# Designing an antibody Fv against a DUF4164 domain-containing protein

The target is a DUF4164 domain-containing protein from unclassified Aureimonas.

Target sequence: MTTAKNLMNAMDTALDTARAEYRNAVLALATDEERKHEASNRQPANVDSIHHARTRVIALDAAREELARVIEEGASLSSTS

Starting Fv, with VH and VL each numbered sequentially: VH: EVKLVESEGGLVQPGSSMKFSCTASGFTLSVWQMAWVRQVPGKGLEWVANINRDGETIDYLDSLKSRFIISRDNAKNILYLQMSSLKSEDTATYYCARMRSSMNFEYWGQGTTLTVSS VL: DIVMTQSQKFMSTSVGDRVSVTCKASQNIFDFLAWYQQKPGQSPKALIYSADTRLSGVPDRFTGSGSGTDFTLTINNVQSEDLAYFCQQYGSSQWTFGGGTKLEIK

A model of the two together, with the target as the first chain:
């Protein structure tokens, strides 16, 4: 069904975006470490941002798995027509 | 139960072509991203290719890209791997795998062995 | 390509022991790391993804840890059927596996 396909596509896109944001958050920490050698003016790495991004990836992965299961169970339930 | 069954392997000569199919049961293929992974005797596991749910996004191991084609028939619940210009280094056990959210290979088939030798 | 190194190809152990299988990535792969178990004559079985998250049905005697480049699979209460373990990275466009660590059970 087109609606189920669209939901799965949207979920796959959300996961890809969440992974990219997580990678970017970790890379921002690495870049901040490299800048320590330049100036007395330093800003601390945002460890909470990294934890939040990772949590989002895990949550979206779990949600995607549940959506797949619901779609498969819904197809099973329609057999009573 | 999730089940993946690869088609029969074989012994072929270098330069030959071969096509594996993987029949899925216990789940709806069109809901899942799929992959092929091979296990080379004495070496180990090597990712071959993955394919998204509708077949529009495909990734290959770079060294195989010109010779291997992954495809899927969602109406029949079958995944395919077409291999051409086979070389002795393609000798391996080939596994069909169901992917978890474009991350890793959660379910694996039983494997099918290709031997490329003169 | 990102090279995944499992420096111990073989490890001797006994039923009931705790062992740690290590995996090192040649580049930062964040936590995009999975662990697999393989028994002789069988296909691999996924144990862990995201470095530390067990798949459904995997016993809690399997624990994953690490991030960046250094990763560990800890196996508590080793069973007679625990044989080979592989790590796999999915942090780049070219996915790669470690060479594997085989447990030799006494």
């Amino acid at each position: 069904m087109t609606t189920a396909k669209n939901l799965m596509n949207a979920m796959d896109t959300a996961l890809d975006t969440a992974r990219a944001e997580y990678r970017n958050a970790v890379l921002a920490l690495a870049t901040d470490e490299e800048r320590k050698h330049e100036a007395s003016n330093r800003q601390p790495a945002n460890v909470d941002s990294i934890h939040h991004a990772r949590t989002r990836v895990i949550a979206l992965d779990a949600a995607r798995e549940e959506l797949a299961r619901v779609i498969e169970e819904g197809a099973s339930l329609s057999s009573t027509s | 139960e999730v089940k993946l069954v690869e088609s029969e392997g074989g012994l072929v000569q270098p330069g030959s072509s071969m096509k594996f199919s993987c029949t899925a049961s216990g789940f709806t293929l069109s809901v899942w991203q799929m992959a092929w992974v091979r296990q080379v005797p004495g070496k180990g596991l090597e990712w071959v290719a993955n394919i998204n749910r509708d077949g529009e996004t495909i990734d290959y191991l770079d060294s195989l890209k010109s010779r291997f084609i992954i495809s899927r028939d969602n109406a029949k619940n079958i995944l395919y791997l077409q291999m051409s210009s086979l070389k002795s280094e393609d000798t391996a056990t080939y596994y069909c795998a169901r992917m978890r959210s474009s991350m890793n290979f959660e379910y694996w088939g039983q494997g099918t062995t290709l031997t490329v030798s003169s | 390509d990102i090279v995944m190194t499992q420096s111990q190809k073989f490890m001797s152990t006994s039923v009931g022991d705790r062992v740690s299988v290590t995996c090192k990535a040649s580049q930062n792969i964040f936590d995009f790391l999975a662990w697999y178990q393989q028994k002789p004559g069988q296909s691999p079985k996924a144990l862990i993804y995201s470095a530390d998250t067990r798949l459904s049905g995997v016993p809690d005697r399997f624990t994953g840890s690490g991030s960046g480049t250094d990763f560990t699979l800890t196996i508590n209460n080793v069973q007679s059927e625990d044989l080979a373990y592989f790590c796999q990275q999915y942090g780049s466009s070219q996915w790669t596996f470690g060479g594997g660590t085989k447990l030799e059970i006494k």

Every structure here, and every gain, loss or tie, is a computational estimate rather than a measurement.

## Around target D12, D61 and R23

What does VH R53K/F105L do to affinity? Nothing meaningful; predicted affinity holds steady. Like arginine, VH K53 packs against target M8, hydrogen-bonds to N9 and forms a salt bridge with D12, so either positive side chain seems to serve. VH 105 has no lasting contact before or after.

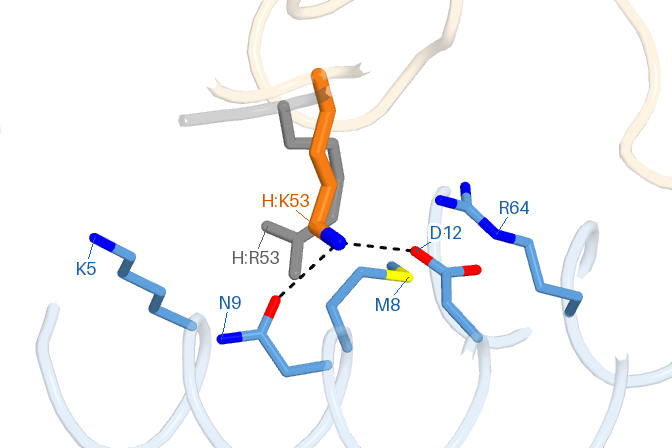
VH R53K beside target M8, N9, D12 and R64, with the old side chain gray, the new one orange and the target's residues blue. In every panel, a dashed line is a polar contact in that particular model; the discussion ignores those that don't recur across predictions.

Should VH S101L with VL Y49F bind worse than the starting design? Yes, it is predicted to. Both original residues hydrogen-bond to target D61, and both replacements lack a hydroxyl. That may matter, but this mutant cannot be placed reliably on the target, so its contacts are unknown.

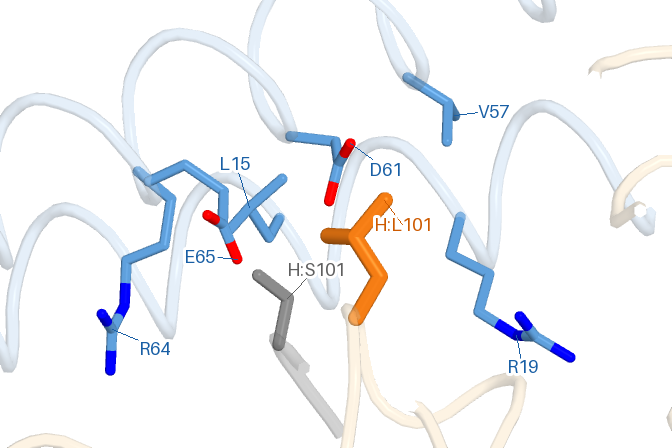
VH S101L near target R19 and D61.

Does VH R53K with VL G91D help or harm binding? It is predicted to help, and this becomes the best design so far. Where glycine made no stable contact, VL D91 forms a salt bridge and a backbone hydrogen bond with target R23. VH K53 largely repeats arginine's contacts, so the new charge pair is the likelier cause, though it is not tested alone.

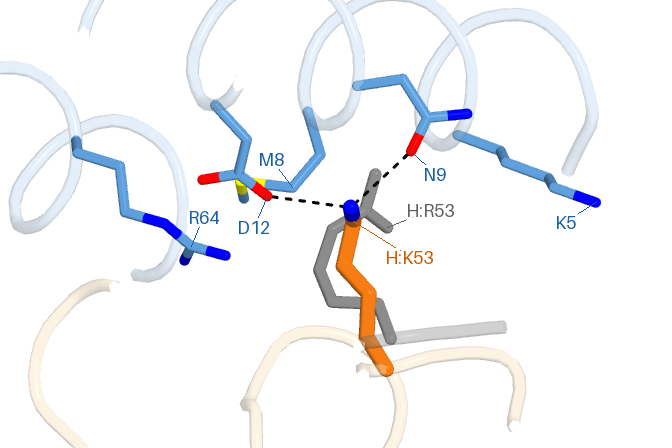
VH R53K with target M8, N9, D12 and R64.

## The CDR1 loops and their neighbours

Were the binder also to carry VH V31L/M99A, how would it fare? Likely better, and both mutations are carried forward. VH L31 keeps valine's packing on target M8 and its backbone hydrogen bond to R64, while VH 99 stays out of contact. Nearby contacts shift, with VH W32 now resting against target R64, but they offer no clear explanation.

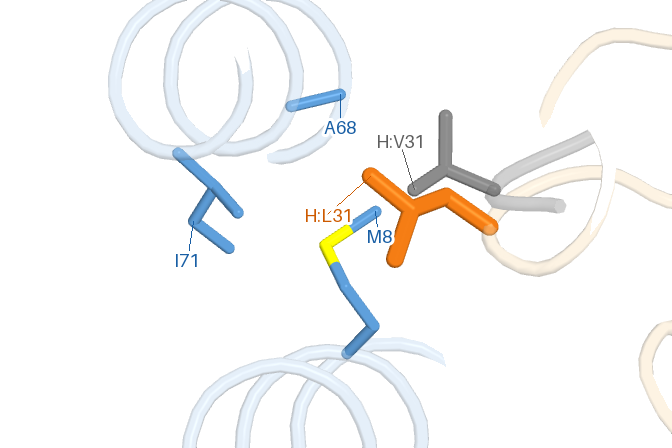
VH V31L near target M8, A68 and I71.

Could VL F32Y/S50G cost the binder some grip? Yes, the predicted grip loosens greatly. VL F32 lies against target R19, Y22 and R23, and tyrosine trades all that for a hydrogen bond to the R19 backbone. VL G50 gives up serine's packing on target I58, and VL D91 loses its backbone bond to R23. Lost packing at either position could be responsible.

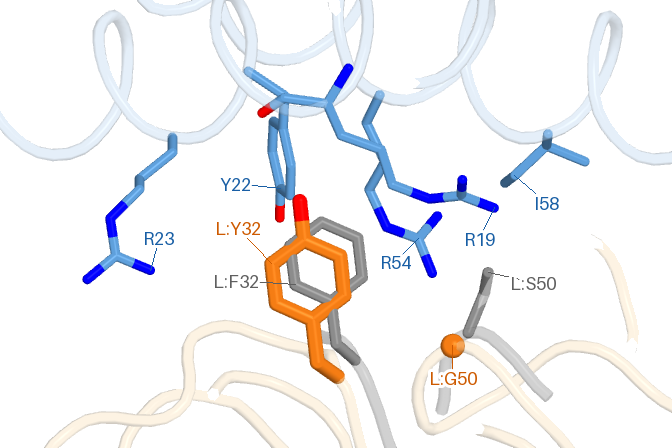
VL F32Y/S50G with target R19, Y22, R23, R54 and I58.

Does the VH F27L/R98V mutant hold on more tightly? Seemingly not; its modelled grip stays similar, and it is not kept. VH 27 only grazes target E72 with either side chain. Valine removes the salt bridge from VH R98 to target E65, which appears dispensable, perhaps because VH R100 also pairs with that glutamate.

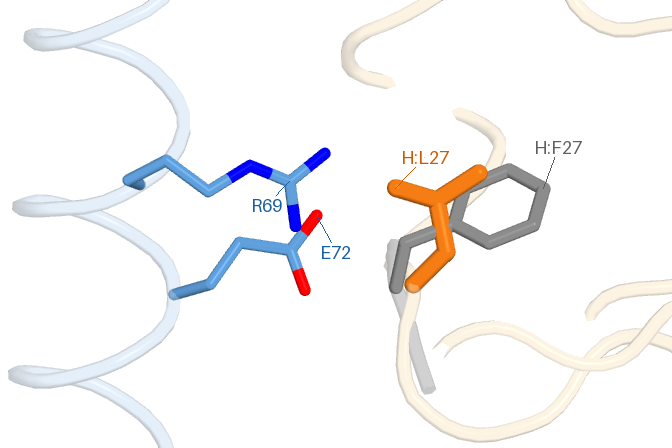
VH F27L near target R69 and E72.

What does VH T28I with VL D31T do to affinity? It raises the predicted affinity, making this the best design so far. Threonine at VH 28 hardly reaches target E72, whereas isoleucine packs against it and adds a backbone hydrogen bond. VL T31 replaces aspartate's salt bridge to target R54 with hydrogen bonds to R54 and Y22. With VL D52 also pairing with R54, a second acid may be unnecessary, but either mutation could supply the gain.

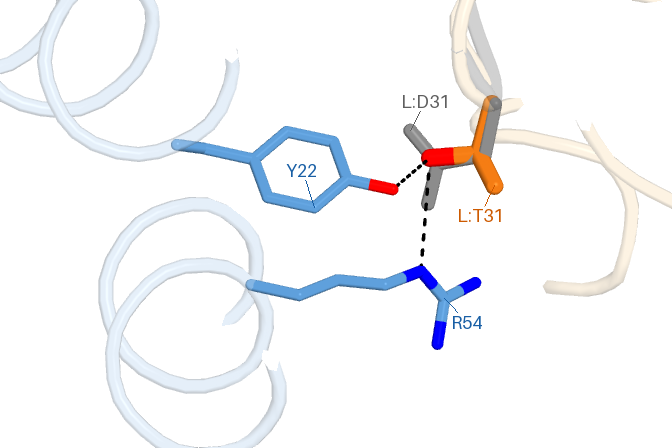
VL D31T with target Y22 and R54.

Should VH I28L/W32Y bind worse than the best design so far? No, it is expected to bind about the same, and nothing is carried forward. VH L28 meets target E72 as isoleucine does. VH Y32 keeps tryptophan's hydrogen bond to E72 but loses its packing on E65 and A68, which suggests the smaller ring is adequate.

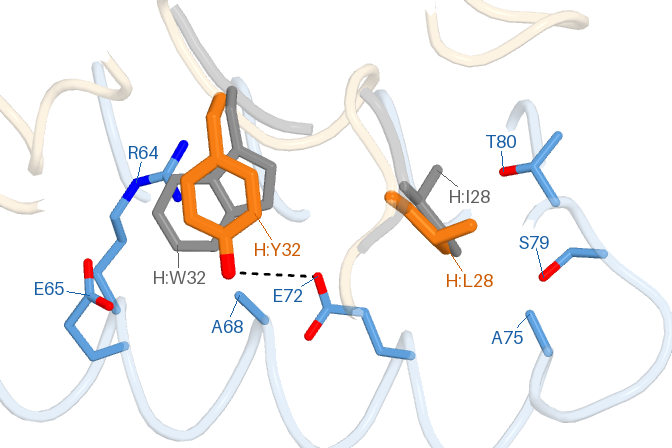
VH I28L/W32Y with target E65, A68, E72 and A75.

Does VH D54A with VL F32Y help or harm? It harms predicted binding. Alanine removes the salt bridge from VH D54 to target K5. VL Y32 packs on target R19 and Y22 but not R23, and VL D91 again loses its backbone bond there. The added hydroxyl may fit poorly, although the missing salt bridge could contribute too.

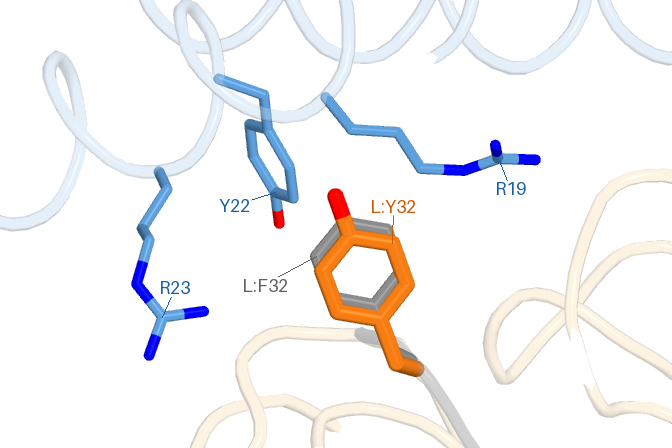
VL F32Y with target R19, Y22 and R23.

With VH L31F/W32Y, how would the binder fare? Likely on par with the best design so far, which stays. By now VH L31 packs on target M8, A68, I71 and E72, and phenylalanine keeps these and adds A4. VH Y32 again holds the hydrogen bond to E72 while leaving E65 and A68. This largely nonpolar patch seems to have room for a ring at VH 31, with no net gain in this pairing.

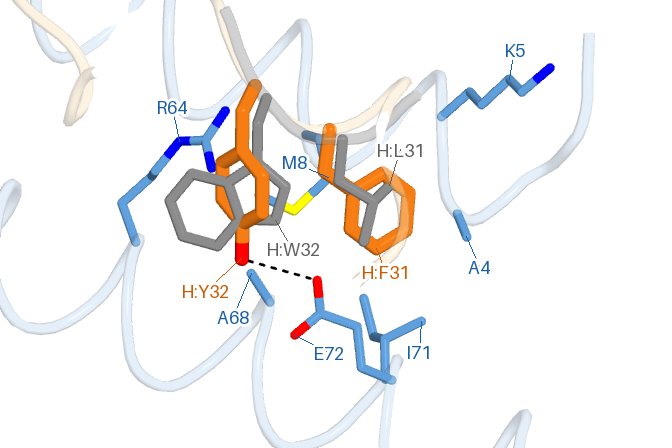
VH L31F/W32Y with target A4, M8, A68, I71 and E72.

## CDR-H3 and the VL loops

Could VH W32F/S101P weaken the hold? Yes, the computed grip loosens. VH F32 touches only target A68 and, unlike tryptophan or tyrosine, has no side-chain donor for E72. VH P101 exchanges serine's hydrogen bonds to target R19 and D61 for packing on L15 and R64. Nonpolar contact seems a poor substitute for these bonds, though the two losses cannot be separated.

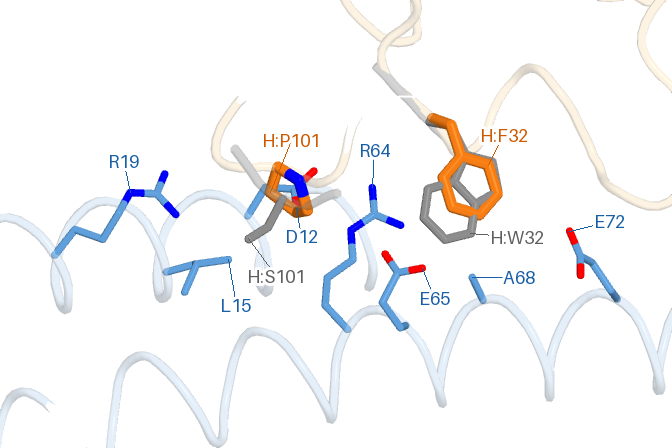
VH W32F/S101P with target L15, R19, R64, A68 and E72.

Does VH R98K with VL F30M hold on more tightly? Seemingly not; its predicted grip slackens. VL F30 covers target Y22, R23, V26 and L27, but methionine misses L27, and VL F32 slips off R23. Since VH R98 only brushes target E65 and was replaced earlier without evident cost, the lost ring is the stronger suspect.

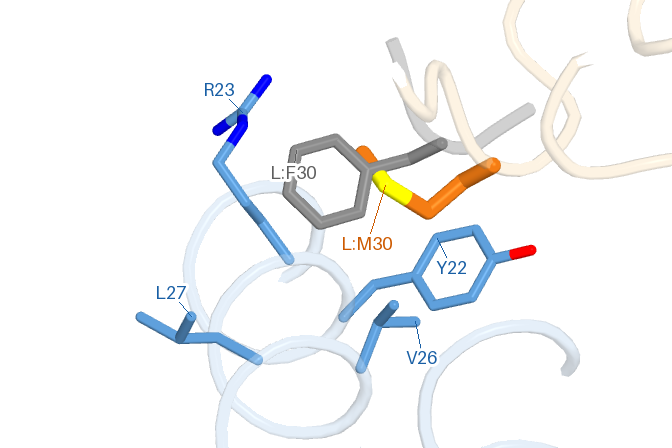
VL F30M with target Y22, R23, V26 and L27.

What does VH F27L with VL D52N do to affinity? Little; the predicted affinity is about the same, so neither is kept. VH 27 remains at the fringe. VL N52 turns aspartate's salt bridge with target R54 into a hydrogen bond, suggesting that a neutral polar partner is enough.

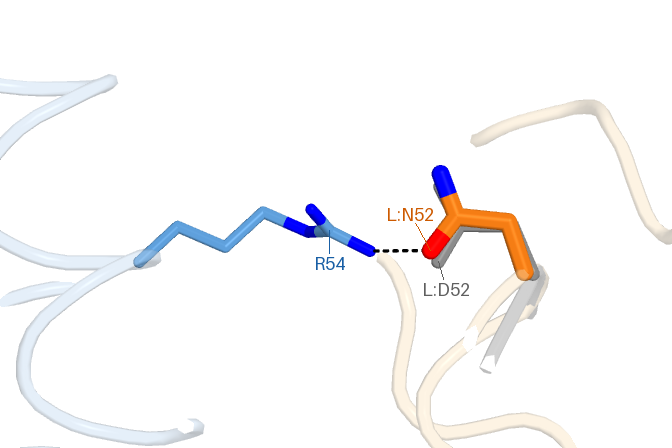
VL D52N with target R54.

Should VH R100N with VL F32E bind worse than the best design so far? Yes, far worse by prediction. VH R100 forms salt bridges with target D61 and E65, while the shorter, neutral asparagine scarcely reaches E65. VL E32 only skims target R19 and Y22, so an acid near arginines apparently cannot stand in for a broad ring. Both changes probably hurt, in unknown shares.

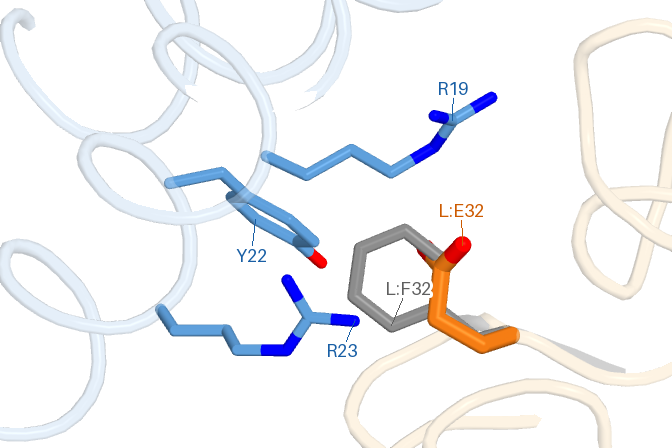
VL F32E with target R19, Y22 and R23.

Does VL T31Y/D52G help or harm? It is predicted to harm. VL Y31 packs on target Y22 and R54 without threonine's hydrogen bonds, and VL G52 loses the salt bridge to R54. That arginine loses two polar partners at once, a plausible reason for the decline.

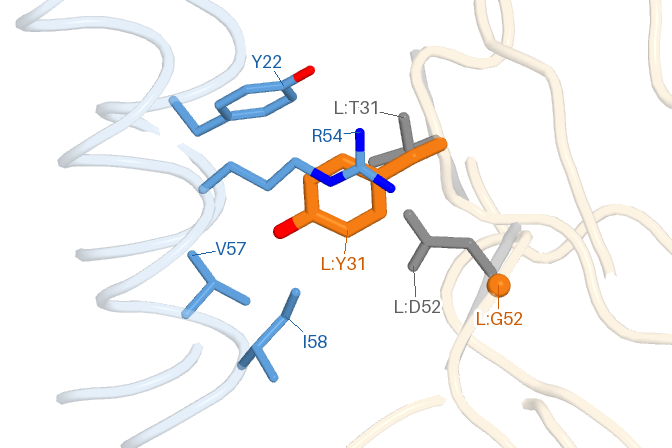
VL T31Y/D52G with target Y22, R54, V57 and I58.

Were the binder to carry VL F30Y/F32P, how would it fare? Likely far worse than the best design so far. VL Y30 keeps target Y22 and V26 and gains I50, but leaves R23 and L27. VL P32 retains just a glancing touch on Y22, and VL D91 loses its backbone bond to R23. The aromatic cover over this helix largely comes apart, which probably accounts for the drop.

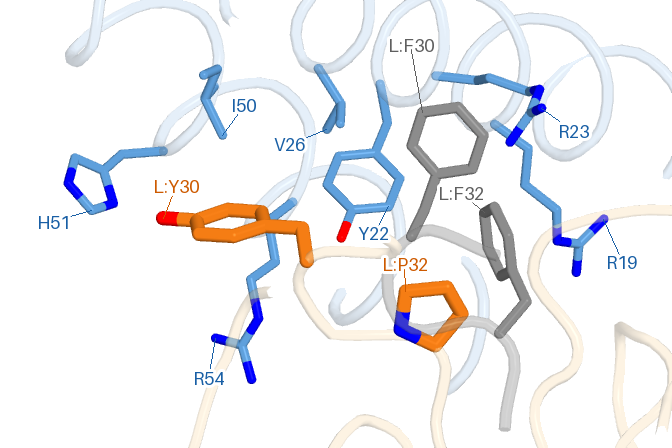
VL F30Y/F32P with target R19, Y22, R23, V26 and I50.

## The interface as a whole

The best design overall carries VH T28I/V31L/R53K/M99A and VL D31T/G91D. It is predicted to bind far better than the start, with a confidently modelled interface.

Final sequence: VH: EVKLVESEGGLVQPGSSMKFSCTASGFILSLWQMAWVRQVPGKGLEWVANINKDGETIDYLDSLKSRFIISRDNAKNILYLQMSSLKSEDTATYYCARARSSMNFEYWGQGTTLTVSS VL: DIVMTQSQKFMSTSVGDRVSVTCKASQNIFTFLAWYQQKPGQSPKALIYSADTRLSGVPDRFTGSGSGTDFTLTINNVQSEDLAYFCQQYDSSQWTFGGGTKLEIK

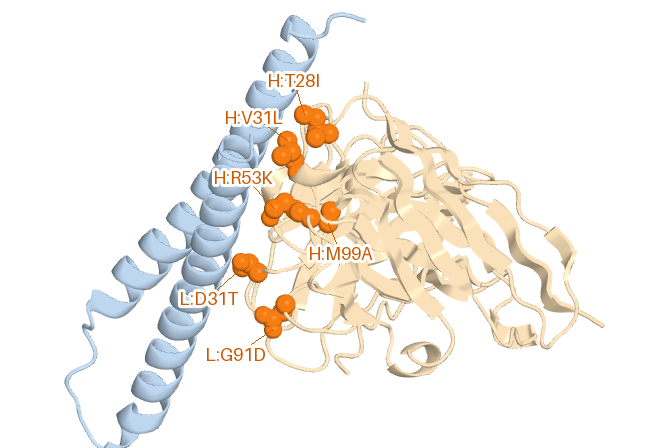
The whole final complex, with the target pale blue, the binder pale orange and the side chains that differ from the start as orange spheres.

What, then, does this target want? On the helix bearing target R19, Y22, R23, V26 and L27, the predictions favor phenylalanines at VL 30 and 32, with an aspartate at VL 91 to meet R23. Around target R54, they favor small polar residues: threonine at VL 31, serine at VL 50, and aspartate or asparagine at VL 52.

At target D61 and E65, they favor arginine at VH 100 and serine at VH 101, with VL Y49 alongside. The patch of target M8, A68, I71 and E72 suits hydrophobic residues at VH 28 and 31, plus a ring at VH 32 that can donate a hydrogen bond. A positive residue at VH 53 complements target D12, as VH D54 does target K5.

Because every mutant pairs two mutations, the warnings are inferences. The predictions argue against replacing either VL phenylalanine, even with tyrosine, against nonpolar residues at VH 101, against removing the charge at VH 100, and against stripping target R54 of its polar partners.